# Designing a minibinder for a bacterial retroviral-type aspartyl protease

The target is a retroviral aspartyl protease from bacteria.

Target sequence: MGTFHVKFTIRNPANPERSLHLEGLVDSGAHFTQVPMTLLEQIGLIPFGTRRVQYADGTVISKPVASAEIQIGDEVTPTVILCGGPSDLILLGAFTLEGLNLGVDPVRKTLVPLIAPQA

Starting binder: SLPEVLVDRAMKLIDALFAVGNYKSVRLVIDFSLEQVEEDPAYTPAHAKKLKKHVKAMRKKLAKQ

Structure prediction before any mutation:
């Protein structure tokens, strides 16, 4: 599994000056970005719902979900965030990376720009 | 009220994701937002109707993509 860390900014969409600079693990198996709730609370993010998620071992857990903006370099996207517990990792998920037009190079362990198809 | 605020936030997220072209995430947020308003008794039929109207309009936009 080709994993590596990436620095990103997470912002409260309702109050963008409220932000954090974080480092997250890019894992090709993670669909959702996850951030511990205690960090989200520091920037005033409030969950708007819950989502059942299934882990590889078959365990199903309900997690709160919030809305945030994530920035990496010059790219910014709104995204769904799973609100993790205090021991959960900070993960950058595939849905967020797609919104940033970024893919994963698992050999070089870097993010790479995606070439978007013409409509 | 808190349920009304949460519906508004879900609708704003849906719109913002559509604007950046993340259509997979649009569909995802639609699905669990609809599930939320139907399963949680804190939401009234009015809350559900507001969300469903917004979702219907968004699905028409998605069909054009």
């Amino acid at each position: 599994m080709g994993t590596f860390h990436v620095k990103f900014t997470i912002r409260n969409p309702a109050n963008p000056e409220r932000s954090l600079h974080l480092e997250g693990l890019v894992d090709s198996g993670a669909h959702f970005t996850q951030v511990p709730m205690t960090l989200l609370e520091q920037i005033g993010l409030i969950p708007f719902g819950t989502r059942r998620v299934q882990y590889a071992d078959g365990t199903v857990i309900s997690k709160p979900v919030a809305s945030a903006e994530i920035q990496i370099g010059d790219e910014v996207t709104p995204t769904v965030i799973l609100c993790g517990g205090p021991s959960d990792l900070i993960l950058l998920g595939a849905f967020t990376l797609e919104g940033l037009n970024l893919g994963v190079d698992p050999v070089r362990k870097t993010l790479v720009p995606l070439i978007a198809p013409q409509a | 009220s808190l349920p009304e605020v949460l519906v508004d936030r879900a609708m704003k997220l849906i719109d913002a994701l559509f604007a950046v072209g993340n259509y997979k995430s649009v569909r995802l947020v639609i699905d669990f937002s609809l599930e939320q308003v139907e399963e949680d008794p804190a939401y009234t039929p009015a809350h559900a109707k507001k969300l469903k109207k917004h979702v219907k309009a968004m699905r028409k936009k998605l069909a054009k993509q």

All structures and effects described here are a model's predictions, plausible but untested by experiment.

## Step 1

Problem: The binder's Leu6 and Leu13 rest on target Phe48, Leu13 also meets Ser67, and Gln36 hydrogen-bonds to the backbone of target Thr50. What does L6V+L13M+Q36R do?

Solution: It is predicted to weaken binding. The model cannot place this variant reliably, and no single substitution can be blamed. The starting design remains the current lead.

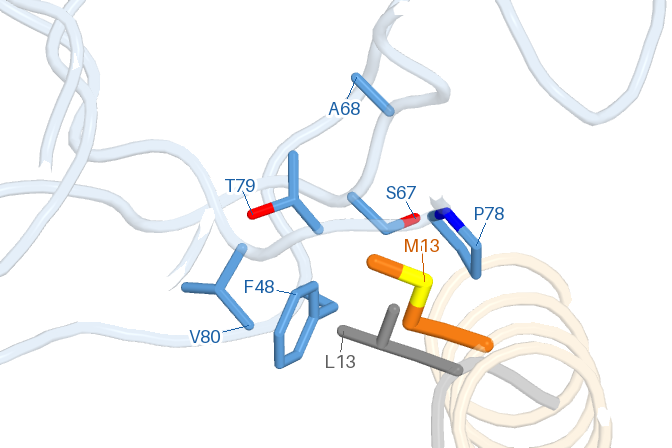
L13M near target Phe48, Ser67 and Pro78, with the old side chain gray, the new one orange and target residues blue. Dashes in these pictures mark polar contacts in a single prediction; only those that persist from model to model count as bonds in the text.

## Step 2

Problem: Binder Tyr43, in a loop, only grazes target Phe48. How does Y43L fare?

Solution: Predicted binding is essentially unchanged, and the substitution is not kept. Leu43 has no stable contact and binder Val29 leaves Phe48, suggesting that neither contact matters much here.

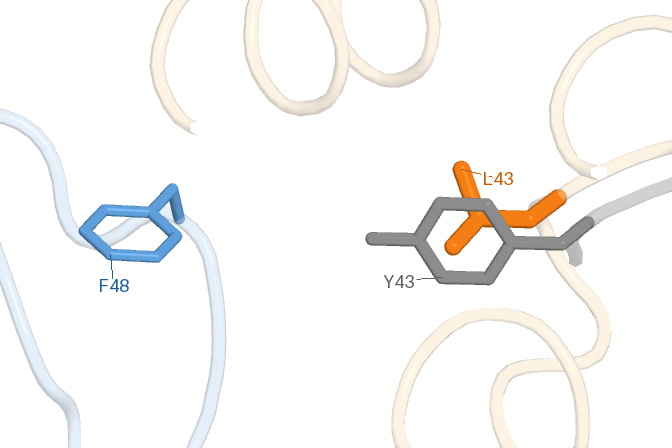
Y43L beside target Phe48.

## Step 3

Problem: Binder Arg9 lies against target Ile46, Leu17 against Pro78, and Leu28 against the target's Phe32 and Phe95. What follows from R9W+L17N+L28F?

Solution: The variant underperforms in silico and is dropped. Its placement is uncertain; added bulk or the loss of a nonpolar contact could be responsible.

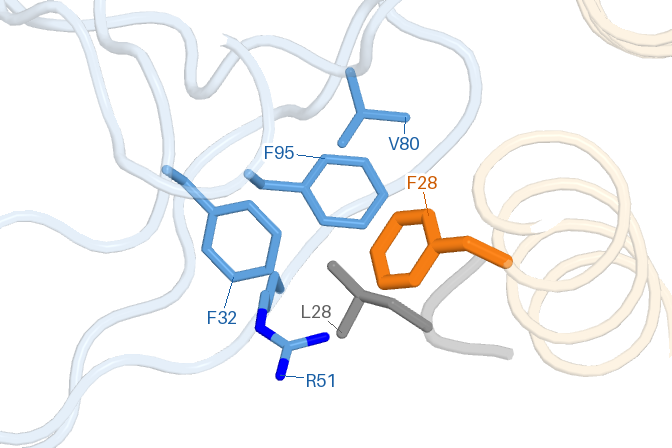
L28F among target Phe32, Arg51, Val80 and Phe95.

## Step 4

Problem: The binder's Phe32, in helix 2, sits on target strand residues Phe48, Arg51, Val65 and Val80. What happens with F32I?

Solution: Binding is predicted to strengthen, making this the current lead. Ile32 trades Val80 for Gly49, while binder Leu13 gains target Pro78 and Arg9 loses Ile46. A compact hydrophobic side chain may let the helix settle closer to the strand in this design.

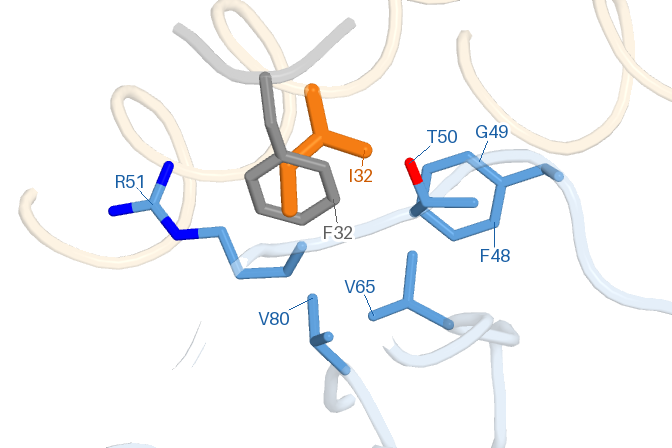
F32I against target Phe48, Gly49, Arg51, Val65 and Val80.

## Step 5

Problem: Binder Ala10, in helix 1, now just brushes target Phe48. What is the effect of A10E?

Solution: The current lead stays, because A10E underperforms in silico. Glu10 does pack against Phe48, but a carboxylate beside a nonpolar ring probably gives up water with no opposite charge to compensate.

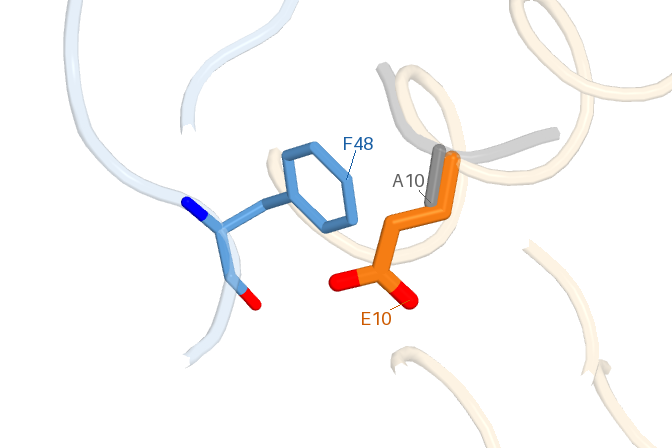
A10E beside target Phe48.

## Step 6

Problem: Binder Leu2 touches target Ile46, Lys24 skims Phe95 and Glu98, and Leu28 meets the target's Phe32, Arg51 and Phe95. How does L2I+K24H+L28Y compare?

Solution: Weaker binding is predicted, so it is set aside. His24 hydrogen-bonds to Glu98 and Tyr28 to Arg51, but Ile2 loses steady contact and position 28 exchanges Phe95 for Val80. The new hydrogen bonds may not repay the lost nonpolar packing.

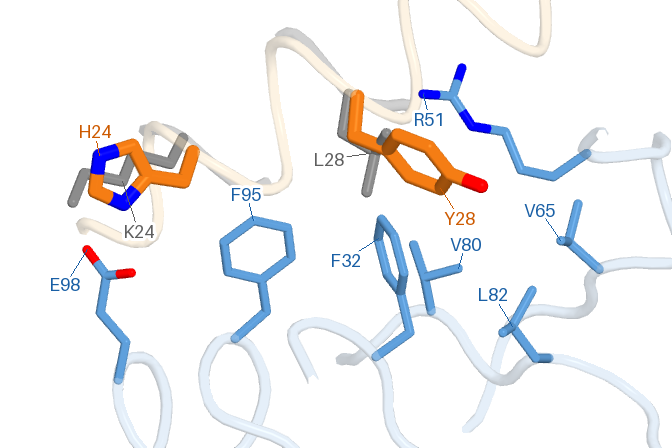
L28Y and K24H near target Phe32, Arg51, Phe95 and Glu98.

## Step 7

Problem: Binder Ile32 contacts target Phe48, Gly49, Arg51 and Val65. What does I32R bring?

Solution: It is predicted to weaken binding sharply and is discarded. No dependable pose emerges, probably because a positive charge is poorly suited to a hydrophobic patch bordered by Arg51.

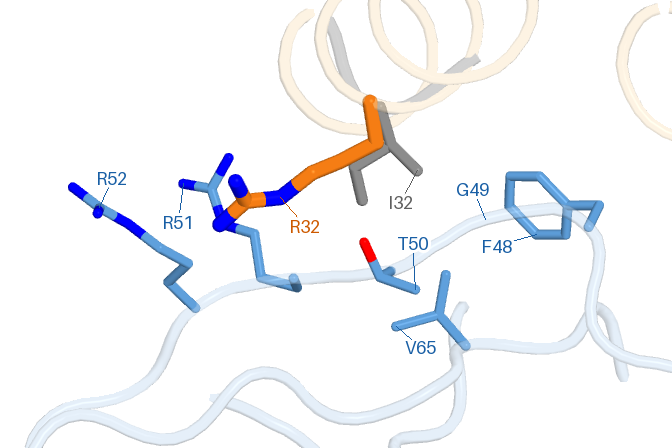
I32R, overlaid on the earlier design's pose, near target Phe48, Arg51 and Val65.

## Step 8

Problem: In helix 1, Leu6 lies on target Ile46 and Phe48, Arg9 grazes Ala14, and Ala16 meets Pro78. What comes of L6F+R9W+A16M?

Solution: This combination badly underperforms in silico and is not kept. The binder's position becomes unclear; enlarging three side chains may crowd this face of the helix.

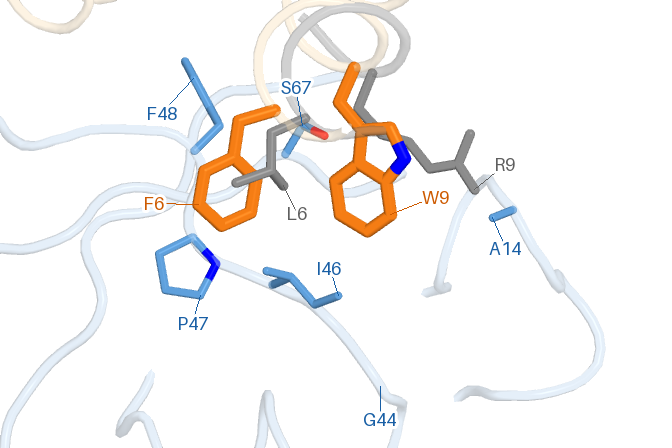
L6F and R9W near target Ala14, Ile46 and Phe48.

## Step 9

Problem: Binder Leu28 contacts the target's Phe32, Arg51 and Phe95, while Ser33 and Tyr43 lightly touch Phe48. How does L28V+S33N+Y43F do?

Solution: Predicted binding weakens greatly, and the current lead stands. Without a reliable pose the cause is open, though valine's shorter reach at position 28 is a candidate.

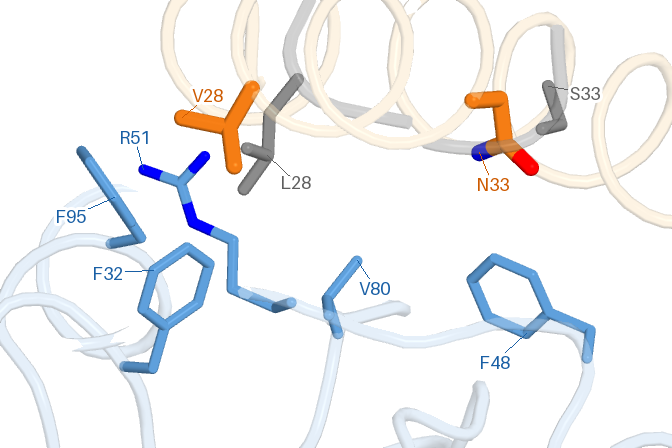
L28V and S33N near target Phe32, Phe48, Arg51 and Phe95.

## Step 10

Problem: Binder Leu13 spans target Phe48, Ser67 and Pro78, Leu17 also meets Pro78, and Ile32 covers the Phe48 and Val65 patch. What does L13F+L17V+I32H do?

Solution: It underperforms by a wide margin in silico and is dropped. The model finds no convincing arrangement. A more polar side chain at 32 may contribute, as with arginine, but is not tested alone.

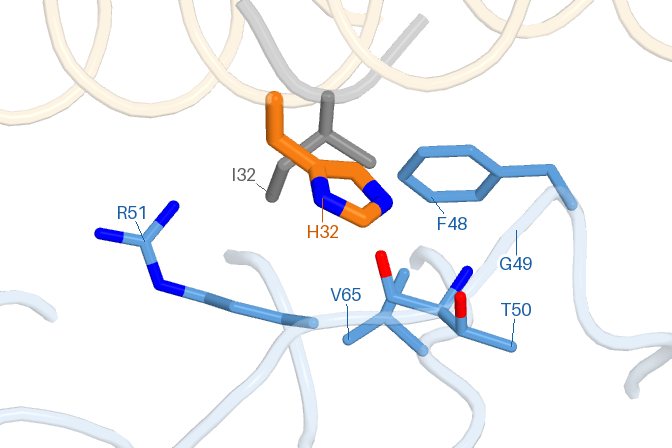
I32H near target Phe48, Arg51 and Val65.

## Step 11

Problem: Binder Ser25 skims target Phe95, Ile32 occupies the same patch, and Gln36 lies on Phe48 and Gly49. What results from S25Q+I32F+Q36E?

Solution: The trio is predicted to weaken binding and is not adopted. Its pose is uncertain. Undoing step 4 could account for some of the loss, as could an acid beside the target backbone.

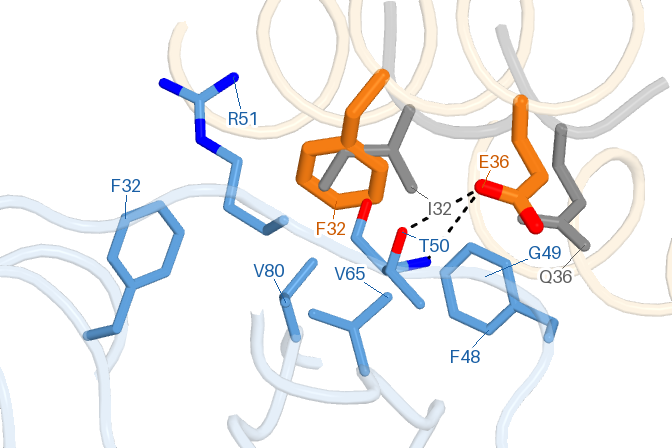
I32F and Q36E near target Phe48, Gly49, Thr50 and Arg51.

## Step 12

Problem: Binder Leu6 rests on target Ile46 and Phe48, Lys24 brushes Phe95 and Glu98, and Ser33 brushes Phe48. How does L6S+K24Q+S33F fare?

Solution: In silico it underperforms, leaving the current lead in place. No trustworthy pose forms, perhaps because small, polar serine cannot cover the nonpolar surface that leucine did.

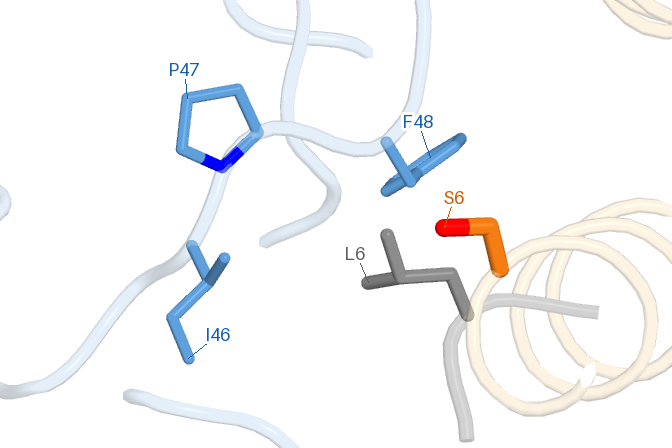
L6S near target Ile46, Pro47 and Phe48.

## Step 13

Problem: Binder Leu6 contacts target Ile46 and Phe48, Arg9 grazes Ala14, and Leu17 sits on Pro78. What happens with L6I+R9M+L17P?

Solution: Binding is predicted to strengthen greatly, and this becomes the current lead. Ile6 keeps Phe48, Met9 packs against Ile46 and Phe48, and Pro17 stays on Pro78.

Elsewhere, binder Asn22 leaves target Phe95 and Gly99 to hydrogen-bond with Thr77. Binder Lys24 forms a salt bridge with Glu98, Ser25 meets Phe95, and Leu13 loses Pro78. Methionine may suit the nonpolar patch better than arginine, and proline may reshape helix 1, but the credit cannot be divided.

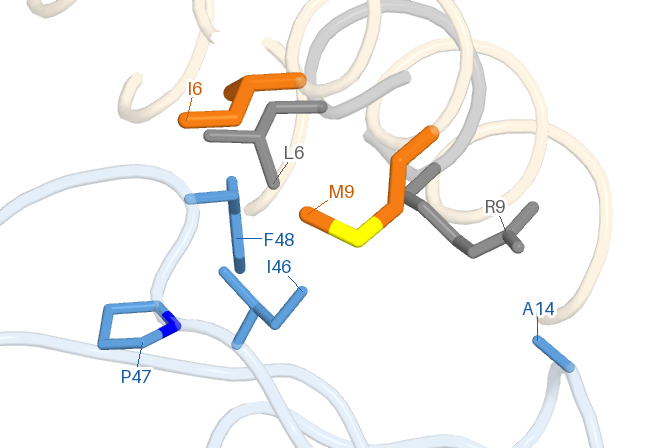
L6I and R9M near target Ile46, Pro47 and Phe48.

## Step 14

Problem: Binder Ile6 touches target Phe48, Met9 touches Ile46 and Phe48, and Ile32 meets Phe48, Gly49, Arg51, Val65 and Val80. What does I6L+M9N+I32F do?

Solution: It outperforms in silico and takes over as the current lead. The pose shifts: Leu6 spreads across Pro47, Phe48 and Gly49, while Asn9 keeps methionine's partners and hydrogen-bonds to the Pro47 backbone. Binder Phe32 retains all of isoleucine's partners except Gly49.

Binder Pro17 moves from target Pro78 to Pro13, Ala16 also leaves Pro78, Leu13 swaps Ser67 for Ile46, and Ala10 settles on Phe48. Given step 4, the preferred residue at 32 probably depends on the surrounding sequence and pose, although its own effect is not isolated here.

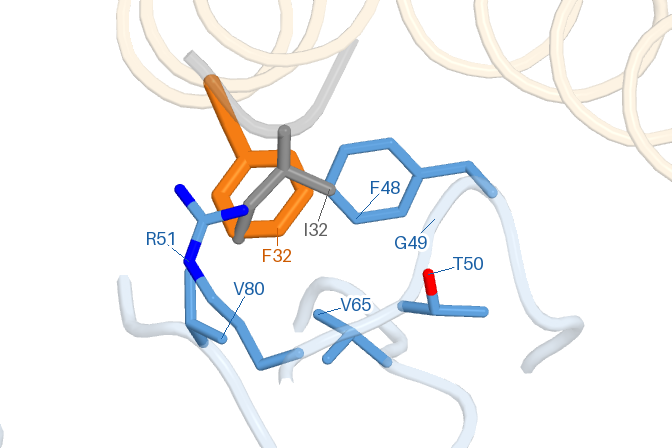
I32F against target Phe48, Arg51, Val65 and Val80.

## Step 15

Problem: Binder Leu6 covers target Pro47 to Gly49, binder Phe32 sits on the Val65 and Val80 patch, and Glu35 forms a salt bridge with Arg51. What follows from L6P+F32L+E35W?

Solution: Much weaker binding is predicted, and the variant is discarded. It has no reliable placement. Tryptophan cannot make the salt bridge and proline may distort helix 1, so leucine at 32 cannot be judged separately.

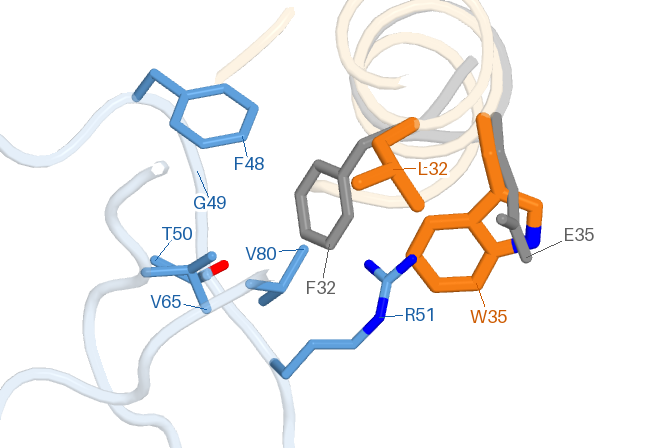
F32L and E35W, overlaid on the earlier design's pose, near target Phe48, Arg51 and Val65.

## Step 16

Problem: Binder Leu6 and Leu13 both contact target Phe48, Leu13 also meets Ile46, and Ser25 rests on target Pro13. How does L6M+L13Y+S25R compare?

Solution: The current lead holds, as this variant severely underperforms in silico. The model cannot settle on a pose; the larger residues at 13 and 25 may not fit.

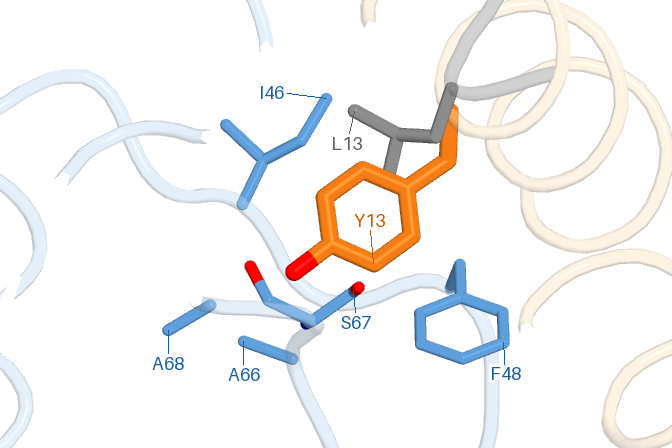
L13Y, overlaid on the earlier design's pose, near target Ile46, Phe48 and Ser67.

## Step 17

Problem: Binder Leu28 now nestles among target Pro78, Thr79, Val80 and Phe95. What is the effect of L28W?

Solution: It is predicted to weaken binding markedly and is not kept. Trp28 retains Val80 and Phe95 but loses Pro78 and Thr79, suggesting that the rigid indole cannot seat itself as leucine does.

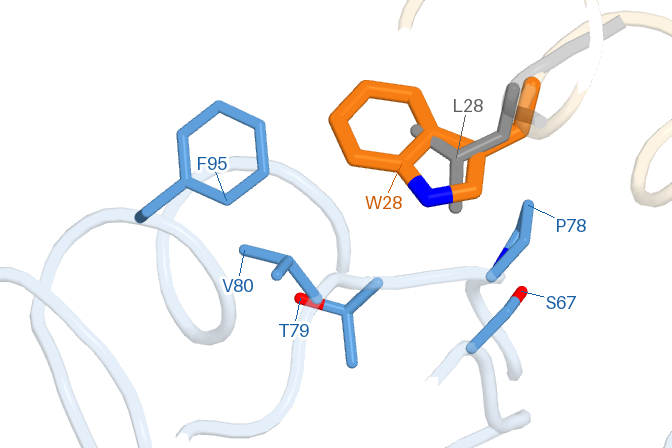
L28W near target Pro78, Thr79, Val80 and Phe95.

## What the target wants from a binder

The best design comes from step 14 and far outperforms the start in silico. Positions 6 and 32 have returned to their original residues, so the net change is R9N+L17P.

Final binder: SLPEVLVDNAMKLIDAPFAVGNYKSVRLVIDFSLEQVEEDPAYTPAHAKKLKKHVKAMRKKLAKQ

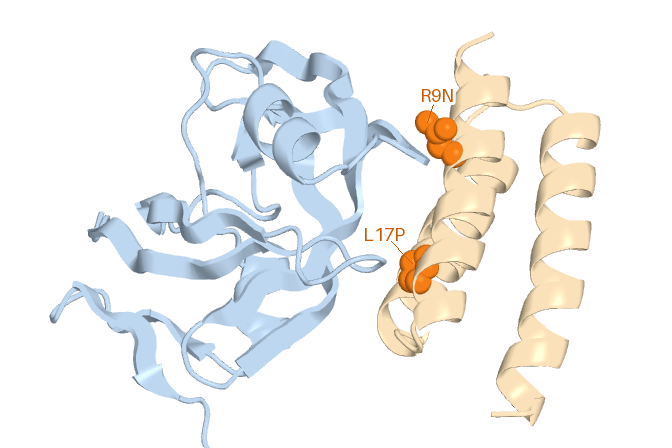
The final complex, with the target pale blue, the binder pale orange and side chains that differ from the start as orange spheres.

The predictions favor a largely nonpolar face around target Phe48, built from binder Leu6, Ala10, Leu13, Val29 and Phe32. Position 32 calls for a hydrophobe, isoleucine or phenylalanine depending on context. Position 28 favors leucine, set against target Pro78 to Val80 and Phe95.

Asn9 and Pro17 are supported as a pair. Asn9 hydrogen-bonds to the backbone of target Pro47, and Pro17 lies on the target's Pro13 and Ala14. Other polar residues line the rim: binder Asn22 bonds to target Glu69 and the Pro13 backbone, Glu35 pairs with Arg51, and Gln36 bonds to the backbone of Phe48 and Thr50.

The clearest things to avoid, each tested alone, are glutamate at 10, arginine at 32 and tryptophan at 28. Aromatic residues at 6, 9 and 13 also look unfavorable, though they appear only alongside other substitutions.